Client: What is the target, and where does the binder sit on it?

Consultant: It is a bacterial Replication protein A C-terminal domain-containing protein, possibly just one domain of it. The site spans helices, strands and loops in the latter part of the sequence. Every structure and outcome here comes from computation, with no experimental check.

Client: The binder is an antibody Fv, and each chain is numbered sequentially.

The target sequence is: MKKVANDLRSIAKQLTTLAQKTENMAKAFETTKTTPKKQPARVAKKKPAAKGKALTPTDQVLTIMKRFKKGITVEALRGKSGFTEKQISNIVHRACKKGKMKRIGRGVYSVFG

The starting design is: VH: QVQLVQSGAEVKKPGSSVKVSCKASGGSSSNDATSWVRQAPGQGLEWMGWIIMSFGLTNYAQKFQGRVIITADESSNTAYMELNSLKSEDTAVYYCAKENYYDDDDDDDDDDDFSVIWGQGTMVTVSS VL: DIVLTQTPLSLPVSLGDQASISCRSSQSVVRSDGDNDFHWYLQKPGQSPKLLIYKVSNRASGVPDRFSGSGSGTDFTLKISRVEAEDLGVYFCSQIHGYKTDTFGAGTKLELK

Here is the predicted structure of the unmutated complex.
């Protein structure tokens, strides 16, 4: 039984490595695009109009995270959400307790487990 | 089993730089943080900074900000710590340490497989 | 930044004694979630440090049950119920705060009388 679990963990690790390479390229591309001149000053401009009611801070963060299958850092969540580091910390803690997020590394969280 | 193997001891002159390597073997995750910690002779442990290779994300202790550069080569699973403008008080053993965090969904109440693996240490001596 | 204060700095014992080491933090460990966490390490003479207790009270793999950790908030304690010769060395407490910074206590040297 432990041997099967260890084999599955090894396979998962290999898949994670491949996904990380793809995400690293995407991150480098995002960093190049978003860095200098123009901040994304329009943090609230393009909200989904289909929602008649404002999303909670937690729901806003969860929505952002769904776009990142490999996971996302707290630092990136601050930038994309506009929430403070303290707010993100509390949101991810509560979401992990409810099983809606998983911590996969130091300051790195995922909604995909 | 994850193992961390560091580069060999170095003797350096004041004002120069040193770059210590730390290679992980045994299939460690590049999502796990690799930290650098030093220990001067007869002294305690001093955290210098960490890197998450997969995100290229670093953070440095304020004391070393501007003098330390932590990098990684993900393809060889190797982290590097470069310390610049060396002084005699930088004489120390430099360790890398890697978190190994694993969460198994089978039984959530038994949060279990956390470990920290340390390299063997690299003695850096700074003298005239 | 965070300061960890260990007491005592030197703890002379006889084999078979109980030992207790305290660590006080300048910043509360509000929760143990991997981004805010508290650990104990043992460094035996001539060796690298090794993880002893993680997340306040969990023994690392291979650590005998005579070691126990406890505490919350700012006050943490490591206890050894019966000191053995292989327990001699320097004990360090460690705190991770806000995923960004690590801190070590100054160390407690457990040594024979």
């Amino acid at each position: 039984m432990k041997k099967v679990a260890n084999d599955l963990r090894s396979i998962a690790k290999q898949l994670t490595t491949l996904a990380q390479k793809t995400e690293n390229m995407a991150k480098a591309f995002e960093t190049t695009k978003t860095t200098p001149k123009k901040q994304p000053a329009r943090v609230a401009k393009k909200k989904p109009a289909a929602k008649g009611k404002a999303l909670t801070p937690t729901d806003q963060v969860l929505t952002i995270m769904k776009r990142f299958k490999k996971g996302i850092t707290v630092e990136a969540l601050r930038g994309k959400s506009g929430f403070t580091e303290k707010q993100i910390s509390n949101i991810v803690h509560r979401a992990c307790k409810k099983g809606k997020m998983k911590r996969i590394g130091r300051g790195v969280y995922s909604v995909f487990g | 089993q994850v193992q961390l193997v560091q580069s060999g001891a170095e003797v350096k002159k004041p004002g120069s730089s040193v770059k210590v390597s730390c290679k992980a073997s045994g299939g460690s995750s590049s999502n796990d943080a690799t930290s650098w910690v030093r220990q001067a002779p007869g002294q305690g442990l001093e955290w210098m900074g960490w890197i998450i290779m997969s995100f290229g994300l670093t953070n440095y202790a304020q004391k070393f900000q501007g003098r330390v550069i932590i990098t990684a080569d993900e393809s060889s699973n190797t982290a590097y710590m470069e310390l610049n403008s060396l002084k005699s008080e930088d004489t120390a053993v430099y360790y890398c340490a890697k978190e190994n965090y694993y969460d198994d969904d089978d039984d959530d109440d038994d949060d279990d497989d956390f470990s920290v693996i340390w390299g063997q240490g690299t003695m850096v001596t700074v003298s005239s | 930044d965070i300061v960890l204060t260990q007491t005592p700095l030197s703890l002379p014992v006889s084999l078979g004694d109980q030992a207790s080491i305290s660590c006080r933090s300048s910043q509360s460990v509000v929760r143990s979630d991997g981004d805010n966490d508290f650990h104990w390490y043992l460094q035996k003479p001539g060796q690298s440090p090794k993880l002893l207790i993680y997340k306040v009270s969990n023994r690392a793999s291979g650590v005998p049950d005579r070691f126990s950790g406890s505490g919350s908030g700012t006050d943490f304690t490591l206890k050894i119920s019966r000191v053995e010769a292989e327990d001699l060395g320097v004990y360090f407490c460690s705190q991770i705060h806000g995923y960004k910074t690590d801190t070590f206590g100054a160390g407690t040297k457990l040594e024979l009388k």

What holds them together at first?

Consultant: Target Arg106 lies against VH Trp50 and VL Ile96 and forms salt bridges with VH Glu99 and VL Asp102. Nearby, VL Asp35 pairs with target Arg103, and VL Lys100 with target Glu85.

Client: Is there any binding benefit from VH Phe55 to Pro?

Consultant: None. It's a predicted liability. In CDR-H2, Phe55 rests on target Thr73 and Val108, while the mutant has no reliable pose. Proline probably gives up that nonpolar cover and may distort the loop. Phe55 stays.

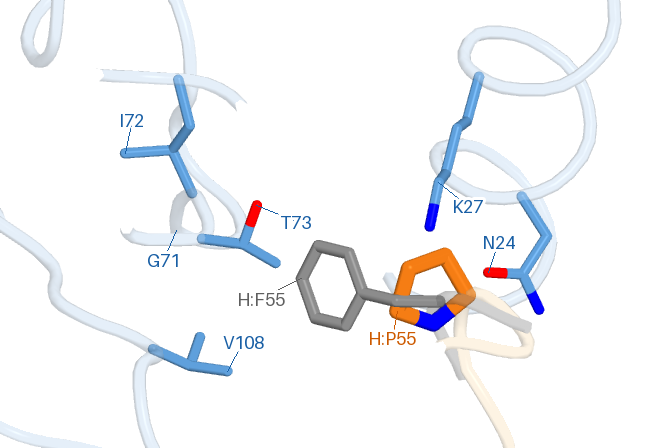
VH Phe55 to Pro near target Thr73 and Val108, with the mutant overlaid on the earlier pose, the old side chain gray, the new one orange and target residues blue. Here and below, any dashes link polar atoms that lie close in one sampled model; the description keeps to bonds found in a majority of the models.

Client: Is predicted binding lower or higher after VL Ser32 to Phe?

Consultant: Higher, and this becomes the current lead. The CDR-L1 serine makes no consistent contact. Phenylalanine settles against target Val74, Ile88, Ser89, Val92 and Tyr109, and its backbone hydrogen-bonds to Ser89. The pose moves, with VL Asp33 gaining a hydrogen bond to target Tyr109 and VL Arg31 losing one to target Asn90. Burying a ring in this largely hydrophobic patch likely explains the gain.

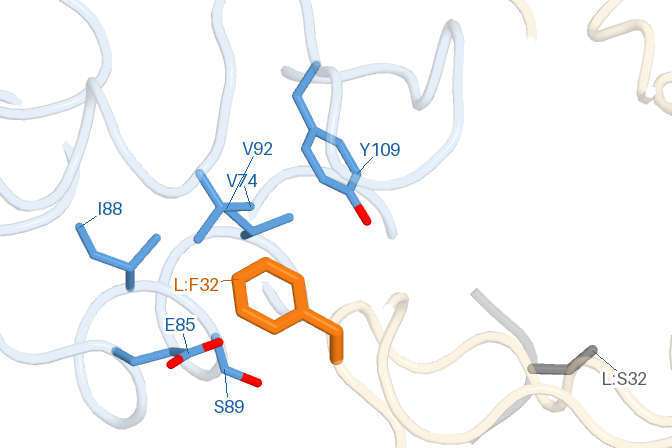
VL Ser32 to Phe among target Val74, Ile88, Val92 and Tyr109, with the old binder overlaid on the new pose.

Client: How would you describe the impact of VL Phe32 to Leu on binding?

Consultant: Strongly negative, by prediction. Leucine still touches target Ser89 and gains a backbone hydrogen bond with His93, but loses Val74, Ile88, Val92 and Tyr109. The binder shifts, breaking the salt bridge from VL Asp35 to target Arg103. Hydrophobicity alone seems insufficient without the ring's size and shape, so Phe32 stays.

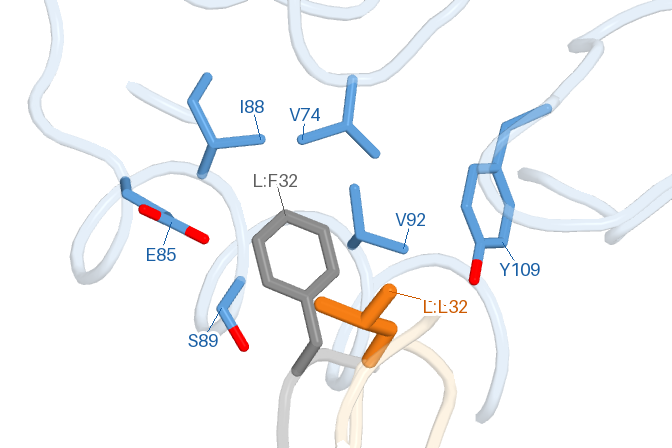
VL Phe32 to Leu near target Ile88, Ser89, Val92 and Tyr109.

Client: Does VL Tyr99 to Lys reduce the binder's predicted affinity?

Consultant: Yes, sharply. This CDR-L3 tyrosine lies against target Val74, Arg106 and Gly107, hydrogen-bonds to Glu75 and Glu85, and makes a backbone hydrogen bond to Arg106. Lysine might seem suited to the glutamates, yet no dependable pose emerges. Charge apparently cannot replace the ring and hydroxyl, and Tyr99 is kept.

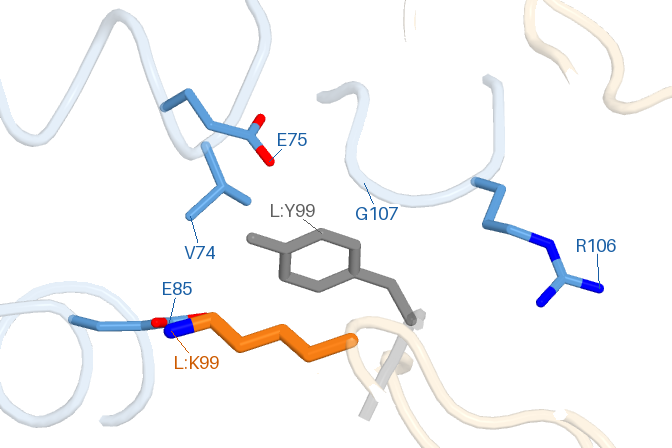
VL Tyr99 to Lys near target Val74, Glu75, Glu85 and Arg106, with the mutant overlaid on the earlier pose.

Client: Gain, loss or no change from VH Leu57 to Lys?

Consultant: A predicted gain, making this the current lead. In CDR-H2, leucine only grazes target Glu75, whereas lysine lies against it. A long, positive side chain plausibly suits that acidic neighbour. The gain comes even though the pose adjusts and VL Asp35 loses its salt bridge to target Arg103.

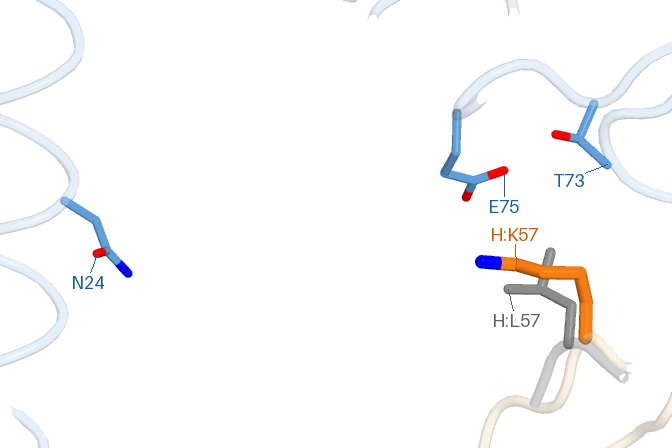
VH Leu57 to Lys beside target Thr73 and Glu75.

Client: How would you characterise the impact on the bound state of VL Asp33 to Glu together with VL Tyr99 to Gly?

Consultant: The modelled bound state is severely destabilised, so neither is kept. In the current lead, Asp33 forms a salt bridge with target Arg103 and a hydrogen bond with Tyr109, while Tyr99 covers target Val74, Arg106 and Gly107. The mutant finds no trustworthy pose. Removing the tyrosine ring is a plausible cause, but the two mutations cannot be judged separately.

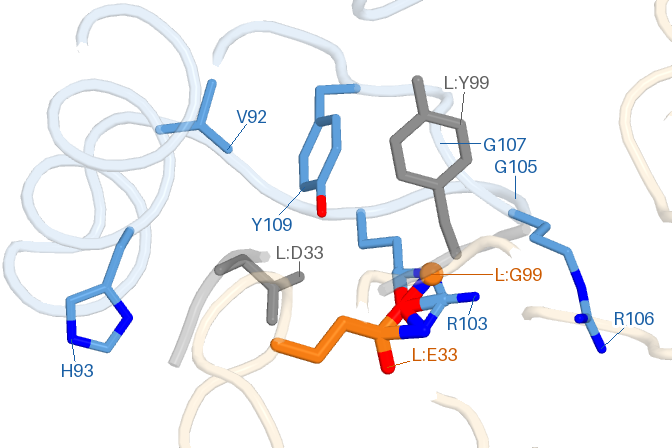
VL Asp33 to Glu and VL Tyr99 to Gly near target Arg103, Arg106, Gly107 and Tyr109.

Client: Any binding benefit from VH Asp110 to Asn?

Consultant: No benefit and no harm are predicted. Neither residue holds a lasting contact with the target from this spot in CDR-H3, although the pose moves. The charge seems to matter little here, and the current lead stands.

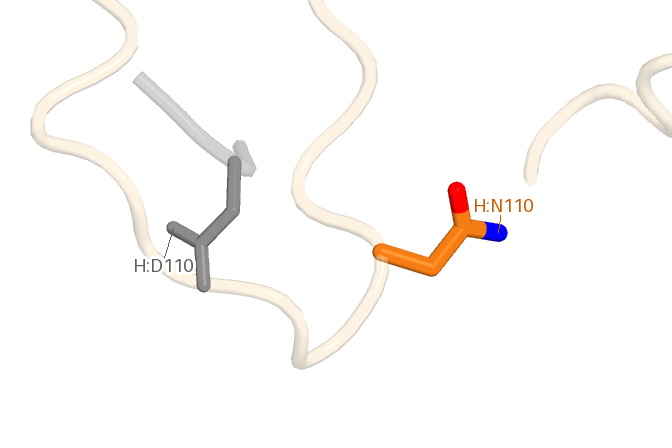
VH Asp110 to Asn, with the old binder overlaid on the new pose and no target residue close enough to draw.

Client: Is binding lower or higher after VH Thr58 to Lys plus VL Arg31 to Gly?

Consultant: Neither; it is computed to be essentially the same. VH position 58, in CDR-H2, has no regular contact with either side chain. By now VL Arg31 only brushes target Ser89, and glycine gives that up. The pose shifts, but there is apparently little to lose. The pair is not carried forward.

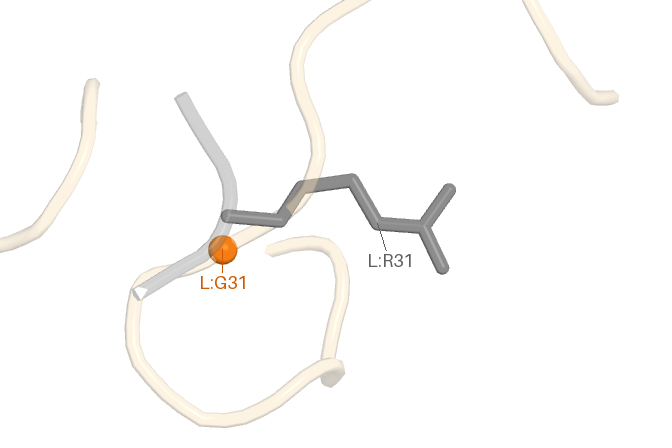
VL Arg31 to Gly, with no target residue near enough to show.

Client: What is the impact on binding of VH Asp103 to Tyr with VH Asp112 to Tyr?

Consultant: Positive, the predictions suggest, and both enter the current lead. Neither CDR-H3 aspartate has a stable contact at this stage. Tyr103 leans on target Lys102 and hydrogen-bonds to the backbone of Arg103, while Tyr112 just reaches Arg103. The new pose also ends a like-charge approach between VL Lys55 and target Arg103. Rings can lie along long basic side chains, which may help, but neither mutation can be credited alone.

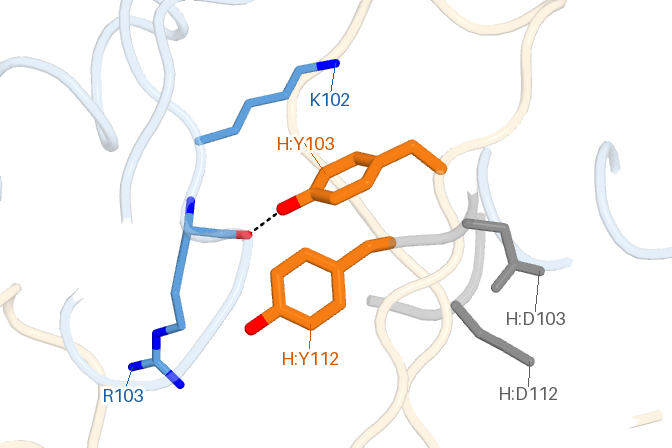
VH Asp103 to Tyr and VH Asp112 to Tyr by target Lys102 and Arg103, with the old binder overlaid on the new pose.

Client: Does VL Phe32 to His reduce affinity?

Consultant: Yes, the expected drop is large. Histidine retains the backbone hydrogen bond to target Ser89 but none of phenylalanine's packing, including that on Val74, Ile88, Val92 and Tyr109. As the binder moves, VL Asp33 loses its salt bridge to target Arg103. A smaller, polar ring seems a poor match for this patch. Phe32 remains.

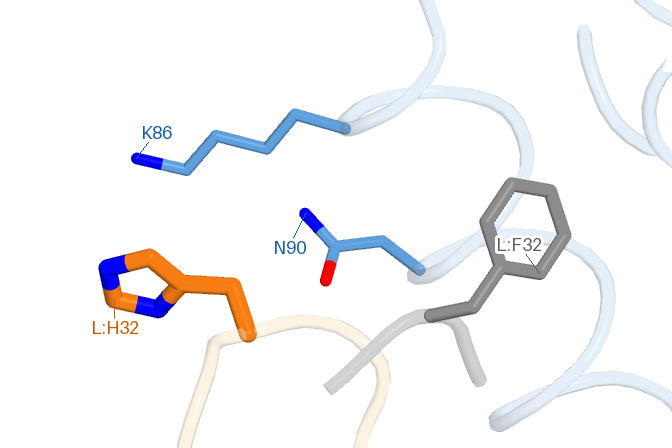
VL Phe32 to His near target Lys86 and Asn90, with the old binder overlaid on the new pose.

Client: Gain, loss or no change from VL Tyr99 to His?

Consultant: A large predicted loss. Histidine stays against target Arg106 and Gly107, but the Val74 contact goes, as do the hydrogen bonds to Glu75, Glu85 and Arg106, and the pose changes. The shorter ring probably cannot span the site as tyrosine does, so Tyr99 stays.

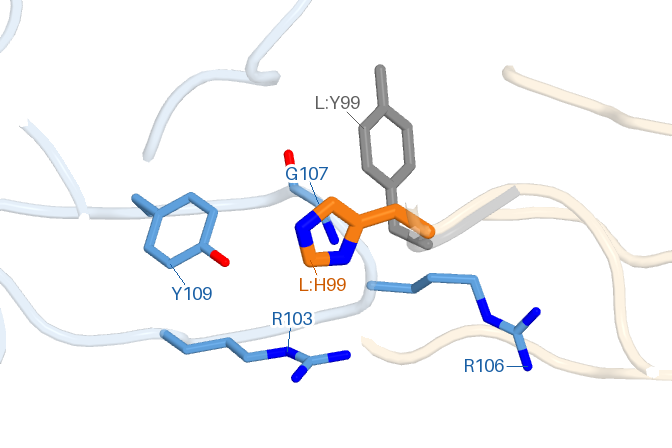
VL Tyr99 to His near target Arg106 and Gly107, with the old binder overlaid on the new pose.

Client: What does VL Tyr99 to Leu do to the bound state?

Consultant: It is predicted to destabilise it greatly. Leucine touches target Val74, Glu75, Arg106 and Gly107, but makes none of tyrosine's hydrogen bonds. In the altered pose, VL Phe32 also leaves target Val74. Nonpolar bulk is apparently not enough without the ring and its hydroxyl. The current lead is unchanged.

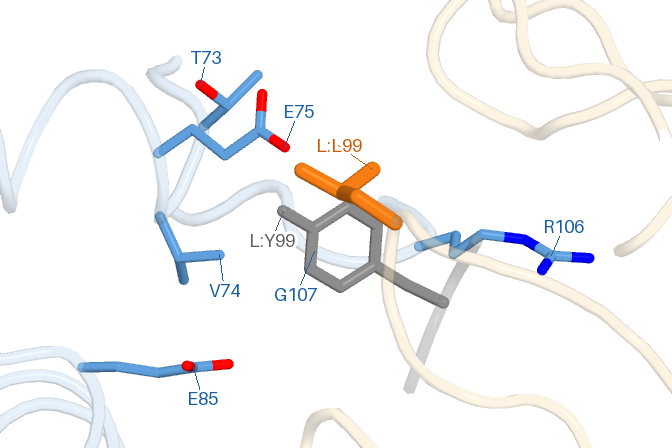
VL Tyr99 to Leu among target Val74, Glu75, Glu85 and Arg106.

Client: Does VL Asp35 to Glu bring any binding benefit?

Consultant: Neither benefit nor harm, as modelled. This CDR-L1 aspartate now only skims target Arg103, and glutamate does the same. The extra length finds nothing new, so Asp35 is retained.

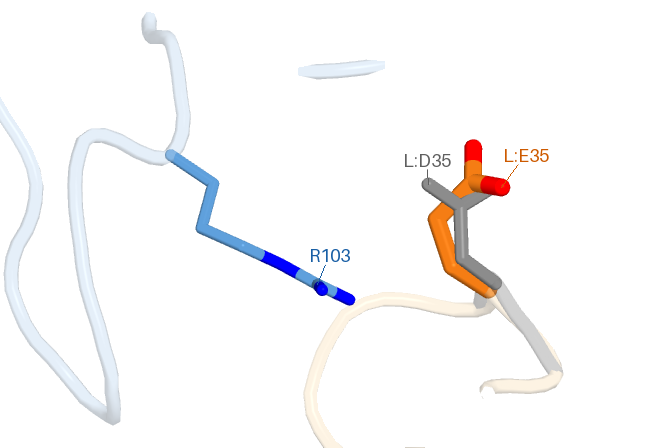
VL Asp35 to Glu beside target Arg103, with the old binder overlaid on the new pose.

Client: Is predicted binding lower or higher after VH Asp110 to Thr?

Consultant: About the same. In the current lead, Asp110 rests on target Gly99. Threonine loses that contact and the pose shifts, which suggests the contact is worth little. The mutation is not adopted.

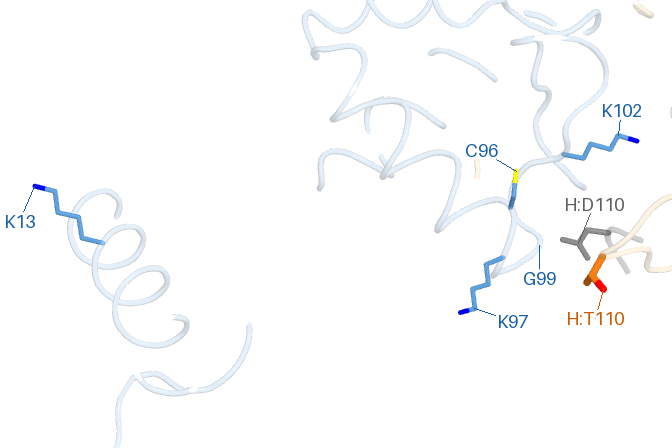
VH Asp110 to Thr near target Cys96, Lys97 and Gly99.

Client: How would you describe the impact of VH Asp110 to Gly?

Consultant: Negligible, most likely, going by the prediction. Aspartate's contact with target Gly99 gives way to faint ones with Cys96, Gly99 and Phe112. As with asparagine and threonine, the side chain here seems to contribute little. Asp110 stays.

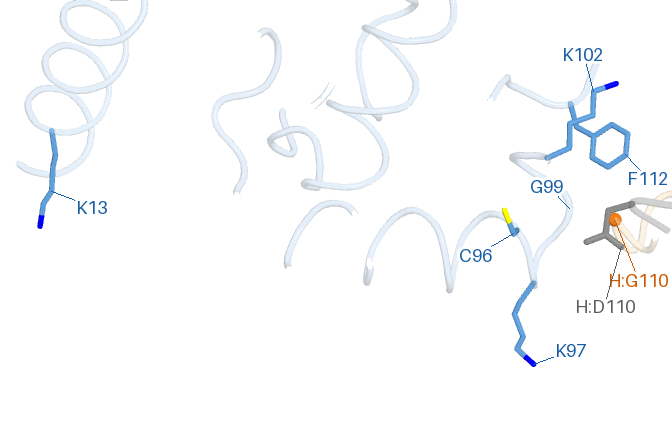
VH Asp110 to Gly near target Cys96, Gly99 and Phe112.

Client: Which design is best overall?

Consultant: The one carrying VL Ser32 to Phe, VH Leu57 to Lys, VH Asp103 to Tyr and VH Asp112 to Tyr. It is predicted to bind far better than the starting design, with a confidently modelled interface.

Its sequence is: VH: QVQLVQSGAEVKKPGSSVKVSCKASGGSSSNDATSWVRQAPGQGLEWMGWIIMSFGKTNYAQKFQGRVIITADESSNTAYMELNSLKSEDTAVYYCAKENYYYDDDDDDDDYDFSVIWGQGTMVTVSS VL: DIVLTQTPLSLPVSLGDQASISCRSSQSVVRFDGDNDFHWYLQKPGQSPKLLIYKVSNRASGVPDRFSGSGSGTDFTLKISRVEAEDLGVYFCSQIHGYKTDTFGAGTKLELK

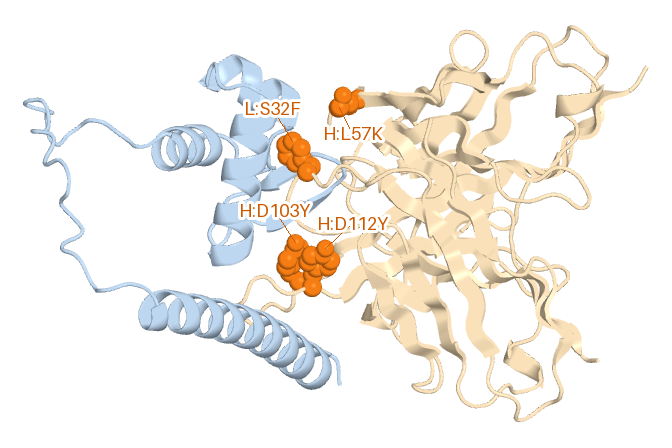
The whole final complex, with the target pale blue, the binder pale orange and side chains that differ from the start as orange spheres.

Client: So what does this target want from a binder?

Consultant: The predictions favor aromatic anchors with complementary charges around them. VL position 32 wants phenylalanine against target Val74, Ile88, Val92 and Tyr109. VL position 99 wants tyrosine, packing on target Arg106 while hydrogen-bonding to Glu75 and Glu85.

They also favor lysine at VH 57, which forms a salt bridge with target Glu75 in the final model, and the tyrosines at VH 103 and 112, judged as a pair. That model holds target Arg106 with VH Trp50, VH Glu99 and VL Asp102, and target Arg103 with VL Asp33 and Asp37, though these are not tested individually.

VH 110 tolerates every replacement tried, and VL 35 accepts either acid. What the predictions disfavor is proline in place of VH Phe55, and trading VL Phe32 or Tyr99 for a smaller ring or a non-aromatic side chain.